The target is 50S ribosomal protein L17.

Target sequence: MAKLGRTKDQREALVKNQCRDLLLKEKIKTTLAKAKKTQKFCEKIVTKAKDDDQSTRRELRRHFKQETVEKAIELGQRYRDREGGYTRVLKMGPRRSDGAEIAVIELV

Starting nanobody, numbered sequentially along the chain: QVQLQESGGGLVQPGGSLRLSCAASGTIFKIYVLGWYRQAPGKERELVASISSRDITDYAESVEGRFTISRDNVKNTLYLQMNSLKPEDTAMYYCRDFNTNSWGQGTQVTVSS

Modelled complex:
């Protein structure tokens, strides 16, 4: 059983923080399960960021500070001709300490 | 590759004004998302102003109303007009191109009496 201390709010914050890191660094390493959840959220962010206007920026600022919002806007422009599939997940095998499946998630 | 070069920094009295410039060179690209950062000694770098390809601007709360970001796409130059300068604005100022994640070398702004 999970440690029972991770609430919905804590899980959402983890995904948001990993998404921020992925957008800013374009590549992160995490567990496979977290990578998949982060991928789903981040791709929604990039799709939304294709529409650079004040309403979109206000919505993005609900999740991220100015720097990350500006990066998301740039990524939306970078991938404007692509419908989804802005990231890939690469499985790296289990971690020695606890056997968790590790993955790299990166922008395409 | 985009290369960025800042200029326009200097020593100024509180309440004064400076205009920073950032010239872009290298491969010809449209300038999409650009920003000005600053870093004071012992502090982390912070984004103070940004401008998108559609000229939508945003500012850090600490500089809003005093700083104005703009650009000249013909000259490939980014500007930061800094008015009503305060001692806490003292920092090394850097421009950044979010598209290539390129940075300039910085220009020092010092506000002291």
């Amino acid at each position: 059983m999970a440690k029972l201390g991770r609430t919905k709010d804590q899980r959402e914050a983890l995904v948001k923080n990993q998404c921020r890191d992925l957008l800013l660094k374009e590549k992160i390493k995490t567990t496979l399960a977290k990578a998949k959840k982060t991928q789903k959220f981040c791709e929604k962010i990039v799709t939304k960021a294709k529409d650079d206007d004040q309403s979109t920026r206000r919505e993005l600022r609900r999740h991220f500070k100015q720097e990350t919002v500006e990066k998301a806007i740039e990524l939306g422009q970078r991938y404007r001709d692509r419908e989804g599939g802005y990231t890939r997940v690469l499985k790296m095998g289990p971690r020695r300490s606890d056997g968790a499946e590790i993955a790299v998630i990166e922008l395409v | 590759q985009v290369q960025l070069q800042e200029s326009g920094g200097g020593l100024v009295q509180p309440g004064g004004s400076l205009r920073l410039s950032c010239a872009a060179s290298g491969t010809i690209f449209k300038i999409y998302v650009l920003g000005w950062y600053r870093q004071a000694p012992g502090k982390e770098r912070e984004l103070v102003a940004s401008i998108s390809s559609r000229d939508i601007t945003d500012y850090a709360e600490s500089v809003e109303g005093r700083f104005t970001i703009s650009r000249d796409n013909v000259k490939n130059t980014l500007y930061l007009q800094m008015n009503s300068l305060k001692p806490e604005d003292t920092a090394m100022y850097y421009c950044r191109d979010f598209n290539t994640n390129s940075w300039g070398q910085g220009t020092q702004v010092t506000v002291s009496s």

Every structure here is predicted, and every effect comes from comparing modelled interfaces rather than from measurement.

## Candidate 1: V33T

With V33T in the binder's CDR1, the design ranks lower. Threonine keeps valine's branched shape but swaps a methyl for a hydroxyl. Neither design has a reliable pose on the target, so contacts cannot explain the difference. The starting design remains the reference, the best so far, on which the next candidate is built.

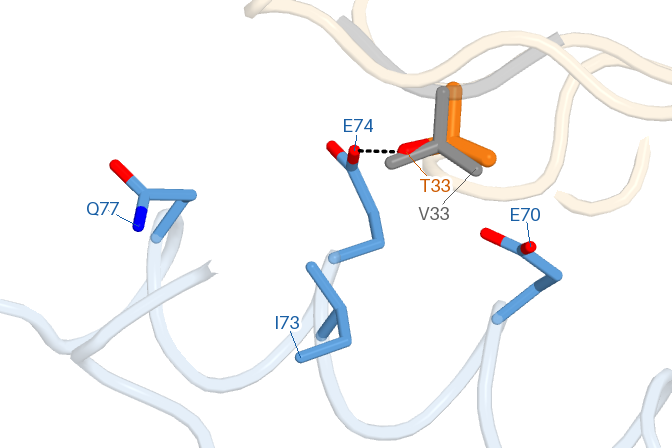
V33T near target E70, I73, E74 and Q77, with the old side chain gray, the new one orange and the target's residues blue. Only one of the repeated predictions is pictured each time, with dashes for its possible hydrogen bonds; the description keeps to bonds found in a majority of the models.

## Candidate 2: F98Y

The predicted effect of F98Y is negative. It adds a hydroxyl to an aromatic ring in CDR3, but the binder's placement stays uncertain and offers no explanation. F98 stays.

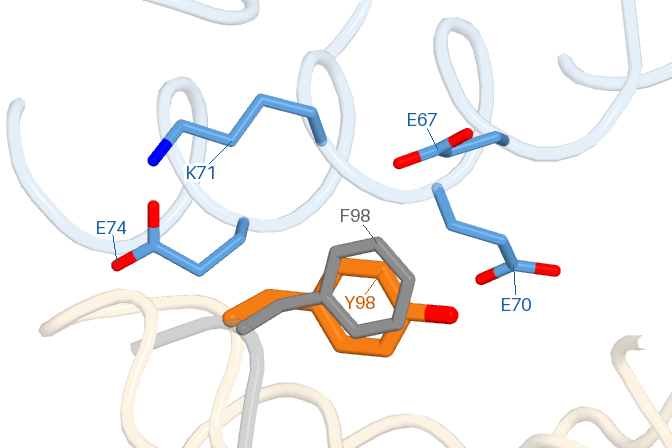
F98Y with target E67, E70, K71 and E74.

## Candidate 3: S50V

S50V, in CDR2, is predicted to bind worse. Valine is bulkier than serine and has no hydroxyl for hydrogen bonding, though without a dependable pose neither difference can be tied to the result. The reference is unchanged.

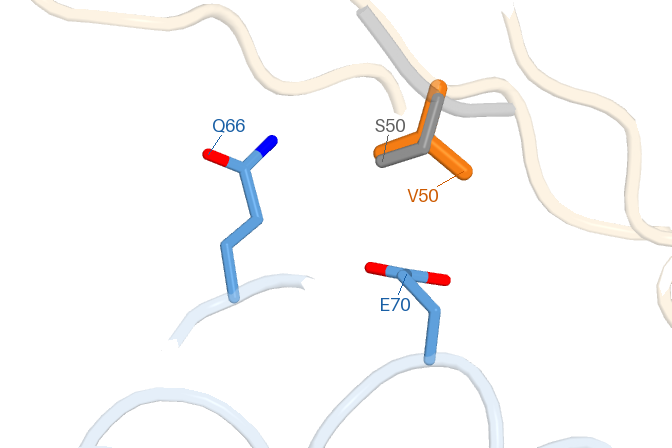
S50V beside target Q66 and E70.

## Candidate 4: T57Y + N99Y

T57Y + N99Y improves the modelled interface, and the binder now takes up a defined position. In CDR2, the backbone of Y57 hydrogen-bonds to target Q54. In CDR3, Y99 lies against target E74 and R78, whose long side chains offer a surface for a ring. Since the substitutions arrive together, this comparison cannot credit either one. Both enter the new reference.

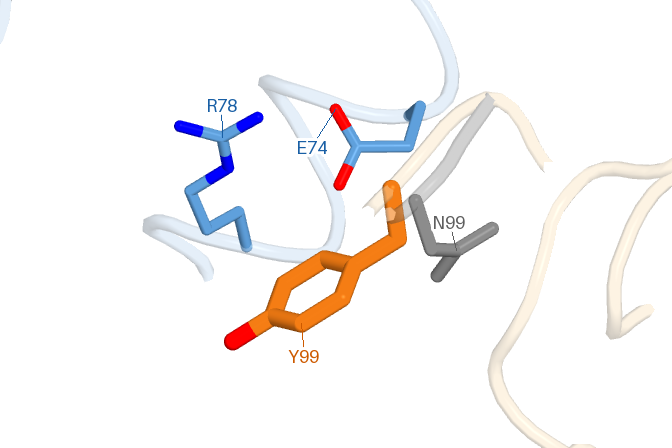
N99Y with target E74 and R78.

## Candidate 5: V33I

Predicted affinity is much lower with V33I. In the reference, the binder's V33 rests against E70 and E74, one turn apart on a target helix. Isoleucine adds just one carbon, yet the pose becomes unreliable, suggesting that there is little spare room against this helix. V33 is retained.

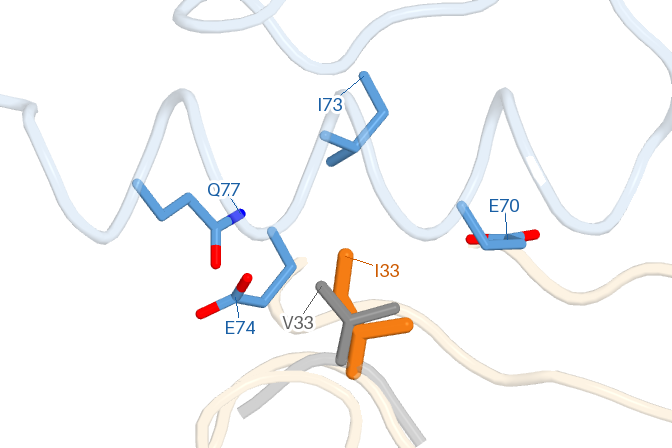
V33I among target E70, I73, E74 and Q77.

## Candidate 6: Y99N

Y99N restores the original CDR3 residue, and the design ranks far higher. Where tyrosine only packed against target E74 and R78, asparagine keeps the E74 contact and hydrogen-bonds to R78 through both side chain and backbone. A small amide probably suits this charged patch better than a large ring. Elsewhere, binder Y32 gains a hydrogen bond to target D52 and packs against D52 and I73, while binder S53 loses its bond to target Q77.

This becomes the reference. It differs from the start only by T57Y, which is therefore beneficial on its own, although a backbone hydrogen bond does not explain why tyrosine helps.

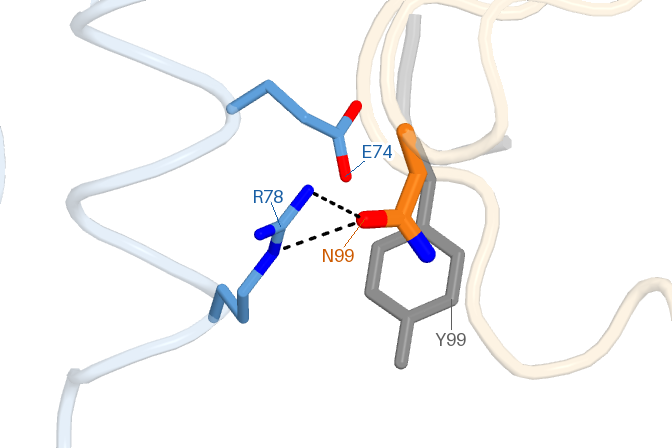
Y99N next to target E74 and R78.

## Candidate 7: R54H + N99Y

The modelled interface deteriorates sharply with R54H + N99Y. The binder's R54, in CDR2, had donated a hydrogen bond to the backbone of target D52, which the shorter histidine may not reach. N99Y removes the amide that bonds to target R78. No reliable pose remains. Tyrosine has already fared worse at 99, so the cost of R54H itself is unknown. Neither is kept.

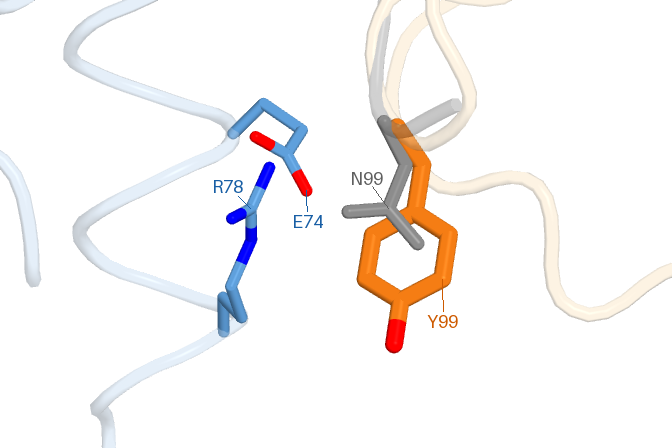
N99Y against target E74 and R78.

## Candidate 8: D58P + R96L

D58P + R96L is predicted to bind far worse. In CDR2, binder D58 had a salt bridge to target R61, plus packing and a backbone hydrogen bond with Q66, while lying near the like-charged E70. In CDR3, binder R96 paired with target E67, despite being close to the positive K71. The candidate removes both charges, constrains the backbone with proline and has no dependable pose. Either substitution could be responsible, and both are dropped.

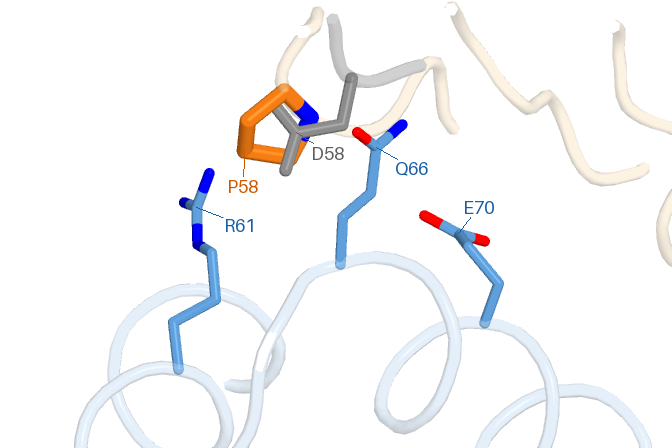
D58P, overlaid on the earlier design's pose, with target R61, Q66 and E70.

## Candidate 9: D58L

D58L ranks lower. Leucine packs against target R57 and Q66 and removes the negative charge near E70, but the salt bridge to R61 and the backbone bond to Q66 disappear. The binder's framework residue L47 also loses contact with target E67. The contacts do not settle whether the cost comes from these losses or from leucine's particular shape. The reference keeps D58.

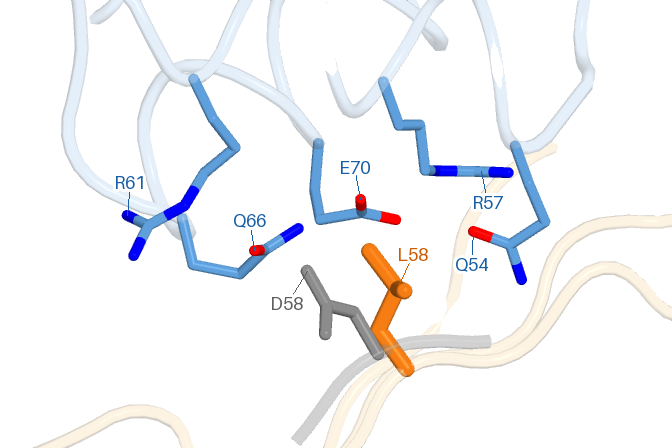
D58L amid target Q54, R57, R61, Q66 and E70.

## Candidate 10: N99V

N99V has a strongly negative predicted effect, and the binder's position becomes uncertain. Valine is close to asparagine in size, but its side chain cannot hydrogen-bond to target R78. Taken with the tyrosine result, this suggests that the position needs a compact polar group rather than just a small one. N99 stays.

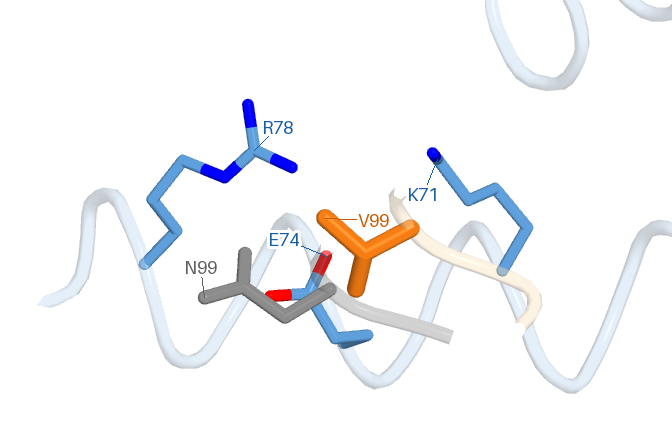
N99V with target K71, E74 and R78.

## Candidate 11: N99P

With N99P, predicted affinity is much lower. The reference's packing on target E74 and bonds to R78 give way to an unreliable pose. Proline lacks the side-chain amide and also restricts the CDR3 backbone, so it probably disturbs both ways in which asparagine engages R78. It is not carried forward.

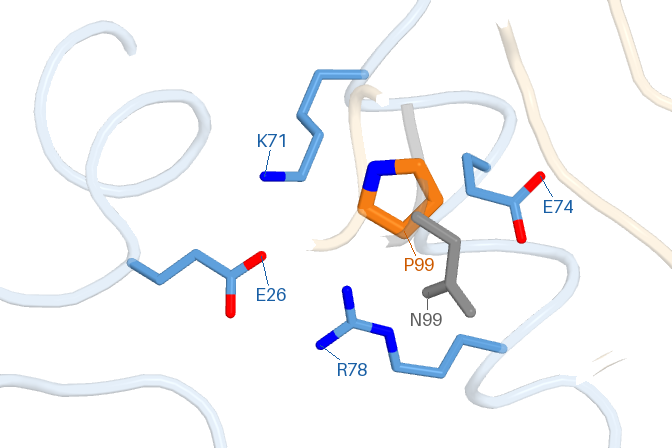
N99P near target E26, K71, E74 and R78.

## Candidate 12: I56W

I56W makes the modelled interface deteriorate greatly. The binder's I56, in CDR2, nestles against target D52, Q54 and R57, where a loop runs into a helix. With tryptophan, the binder no longer docks convincingly, plausibly because the broad, rigid ring cannot fit where isoleucine does. I56 remains.

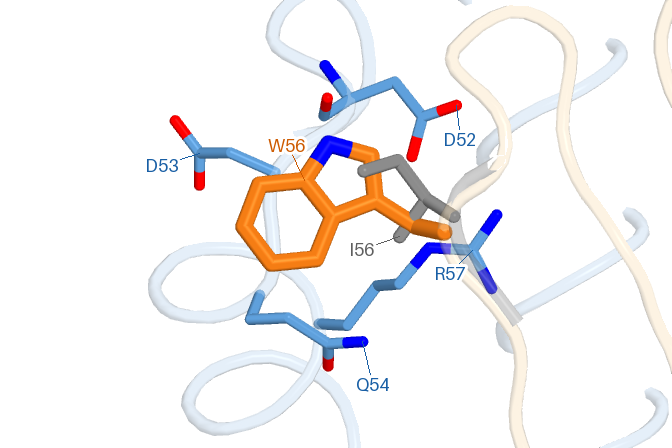
I56W, superimposed on the earlier design's pose, with target D52, D53, Q54 and R57.

## Candidate 13: S52A

The S52A candidate is predicted to bind worse. The binder's S52, in CDR2, hydrogen-bonds to target D52, whereas alanine only grazes D52 and R57. Binder V33 also loses its packing against target I73 and E74. Because only a hydroxyl has been removed, that bond probably helps seat the neighboring CDR1 as well. Serine is kept.

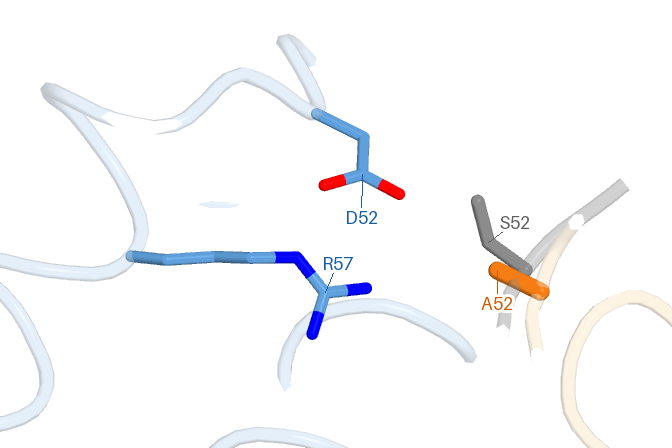
S52A beside target D52 and R57.

## Candidate 14: Y32H + F98L

Y32H + F98L ranks far lower. In CDR1, binder Y32 had hydrogen-bonded to target D52, packed against D52, I73 and Q77, and made a backbone bond to E74. Binder F98 had covered target E70, K71 and E74, with a backbone bond to K71. Both replacements are smaller and may leave the helix poorly covered, but no reliable pose survives and their effects cannot be separated. The reference stands.

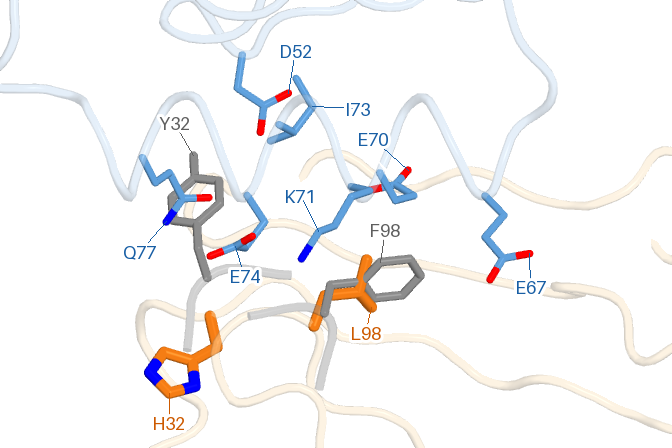
Y32H + F98L with target D52, E67, E70, K71, I73, E74 and Q77.

## Candidate 15: V33L + D58S

Predicted affinity is much lower for V33L + D58S, whose placement is uncertain. Binder V33 had fitted against target E70, I73 and E74, with a backbone bond to E74. Leucine may crowd this spot, as isoleucine seemed to. Serine at 58 also gives up the salt bridge to target R61, so the loss cannot be assigned to either substitution. Both are discarded.

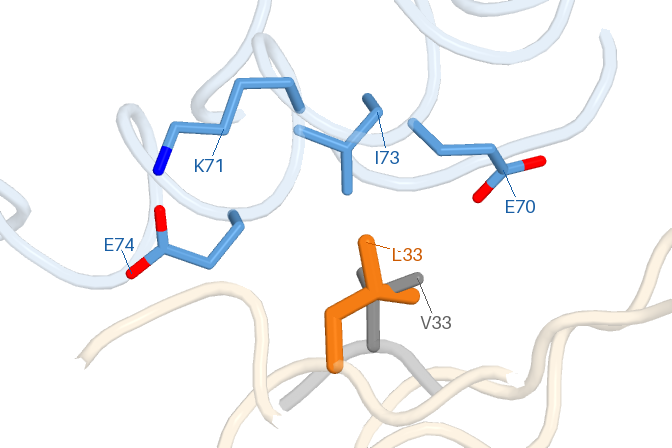
V33L among target E70, K71, I73 and E74.

## Candidate 16: S50I + D58V

For S50I + D58V, the predicted effect is strongly negative. Binder S50 had hydrogen-bonded to target Q66 and E70 and packed against E70, while D58 engaged R61 and Q66. Two branched hydrocarbon side chains now replace polar ones, and the pose is no longer dependable. Losing the serine hydroxyl is a plausible cost, consistent with S50V, but it is not isolated here. Neither substitution is retained.

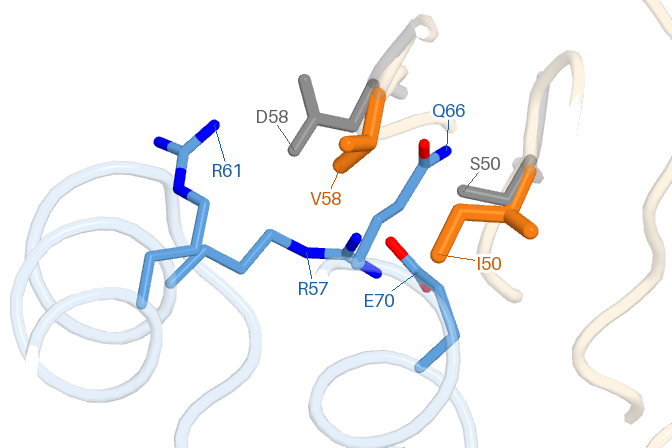
S50I + D58V, laid over the earlier design's pose, with target R57, R61, Q66 and E70.

## Candidate 17: I56K + N101W

I56K + N101W is predicted to bind much worse and yields no convincing pose. Lysine puts a flexible, charged chain where binder I56 packed against target D52, Q54 and R57. It might pair with the aspartate, but it might equally be repelled by the arginine. Binder N101, in CDR3, had no consistent target contact, though tryptophan there could still disturb the loop. The cause is unresolved, and the reference is unchanged.

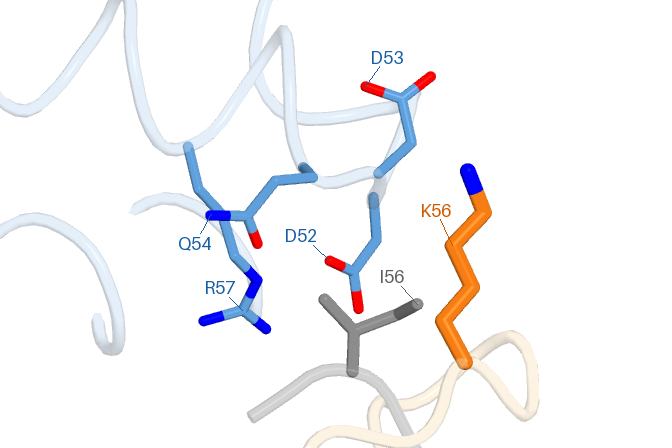
I56K with target D52, D53, Q54 and R57.

## Candidate 18: D58F

With D58F, the modelled interface improves. Phenylalanine packs against target Q66, giving up the backbone bond there and the salt bridge to R61, but removing the negative charge near E70. Leucine made a similar trade and ranked lower, so the flat ring's fit probably matters more than charge removal alone.

CDR3 contacts also shift. Binder R96 now packs against target E67, N99 gains a backbone bond to target K71, and N101 bonds to the backbone of target L24. Binder D97 no longer sits close to the like-charged target E74, while binder L47 loses contact with E67. This candidate becomes the reference.

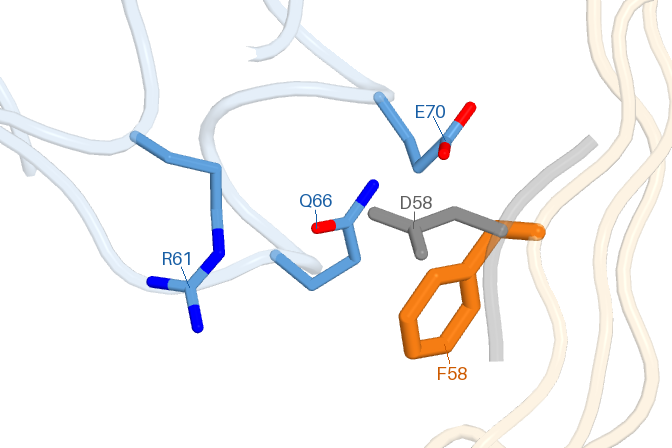
D58F next to target R61, Q66 and E70.

## Candidate 19: D55G + Y59L

D55G + Y59L ranks higher. Neither CDR2 position touches the target consistently, before or after. Elsewhere, binder D97 returns to the vicinity of target E74, and binder V33 loses its packing against target E70, so the contacts do not explain the gain. Glycine might ease a turn in the loop, but neither substitution is tested alone. Both are carried forward.

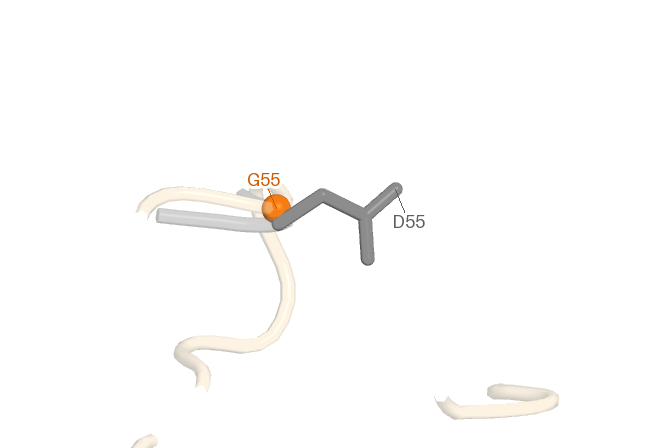
D55G, with no target residue close enough to be drawn.

## What the target wants

The best design overall is candidate 19, carrying D55G + T57Y + D58F + Y59L. It ranks far higher than the start and has a confidently predicted interface.

Final sequence: QVQLQESGGGLVQPGGSLRLSCAASGTIFKIYVLGWYRQAPGKERELVASISSRGIYFLAESVEGRFTISRDNVKNTLYLQMNSLKPEDTAMYYCRDFNTNSWGQGTQVTVSS

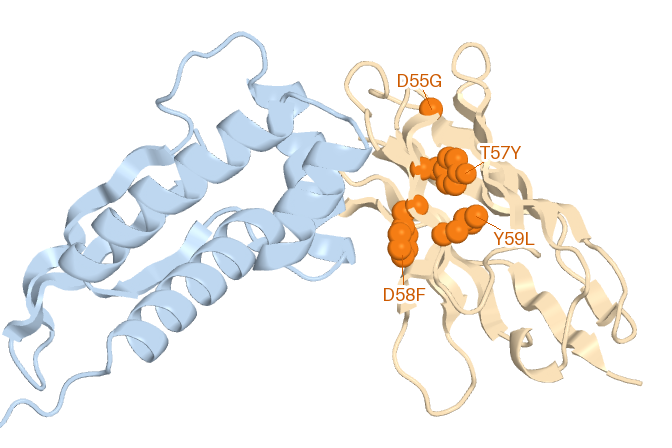
The final complex, with the target pale blue, the binder pale orange and side chains that differ from the start as orange spheres.

The predictions favor a binder that covers the target's helical surface from Q66 to R78 with close packing and well-placed polar groups. Binder Y32, V33 and F98 supply much of the packing, around target I73 and E74. Valine is preferred at 33, and the aromatics at 32 and 98 are best kept, although they were only shrunk together. At binder position 99, asparagine bonds to target R78 and outranks tyrosine, valine and proline. The binder's S50 offers a hydroxyl to target E70, while its R96 and framework Y37 engage target E67.

At the neighboring patch, target D52 to R57, the predictions favor a small hydrogen-bonding side chain at binder position 52 and a moderately sized hydrophobic one at 56. Tyrosine helps at binder position 57, for reasons the contacts leave open. Against target Q66, binder position 58 does better with phenylalanine than with aspartate or leucine, so even a salt bridge can be worth trading away.

The changes to avoid are extra bulk at binder positions 33 and 56, and loss of the small polar side chains at 50, 52 and 99. Much of this target surface is charged, yet in these models the fit of a side chain appears to matter at least as much as its charge.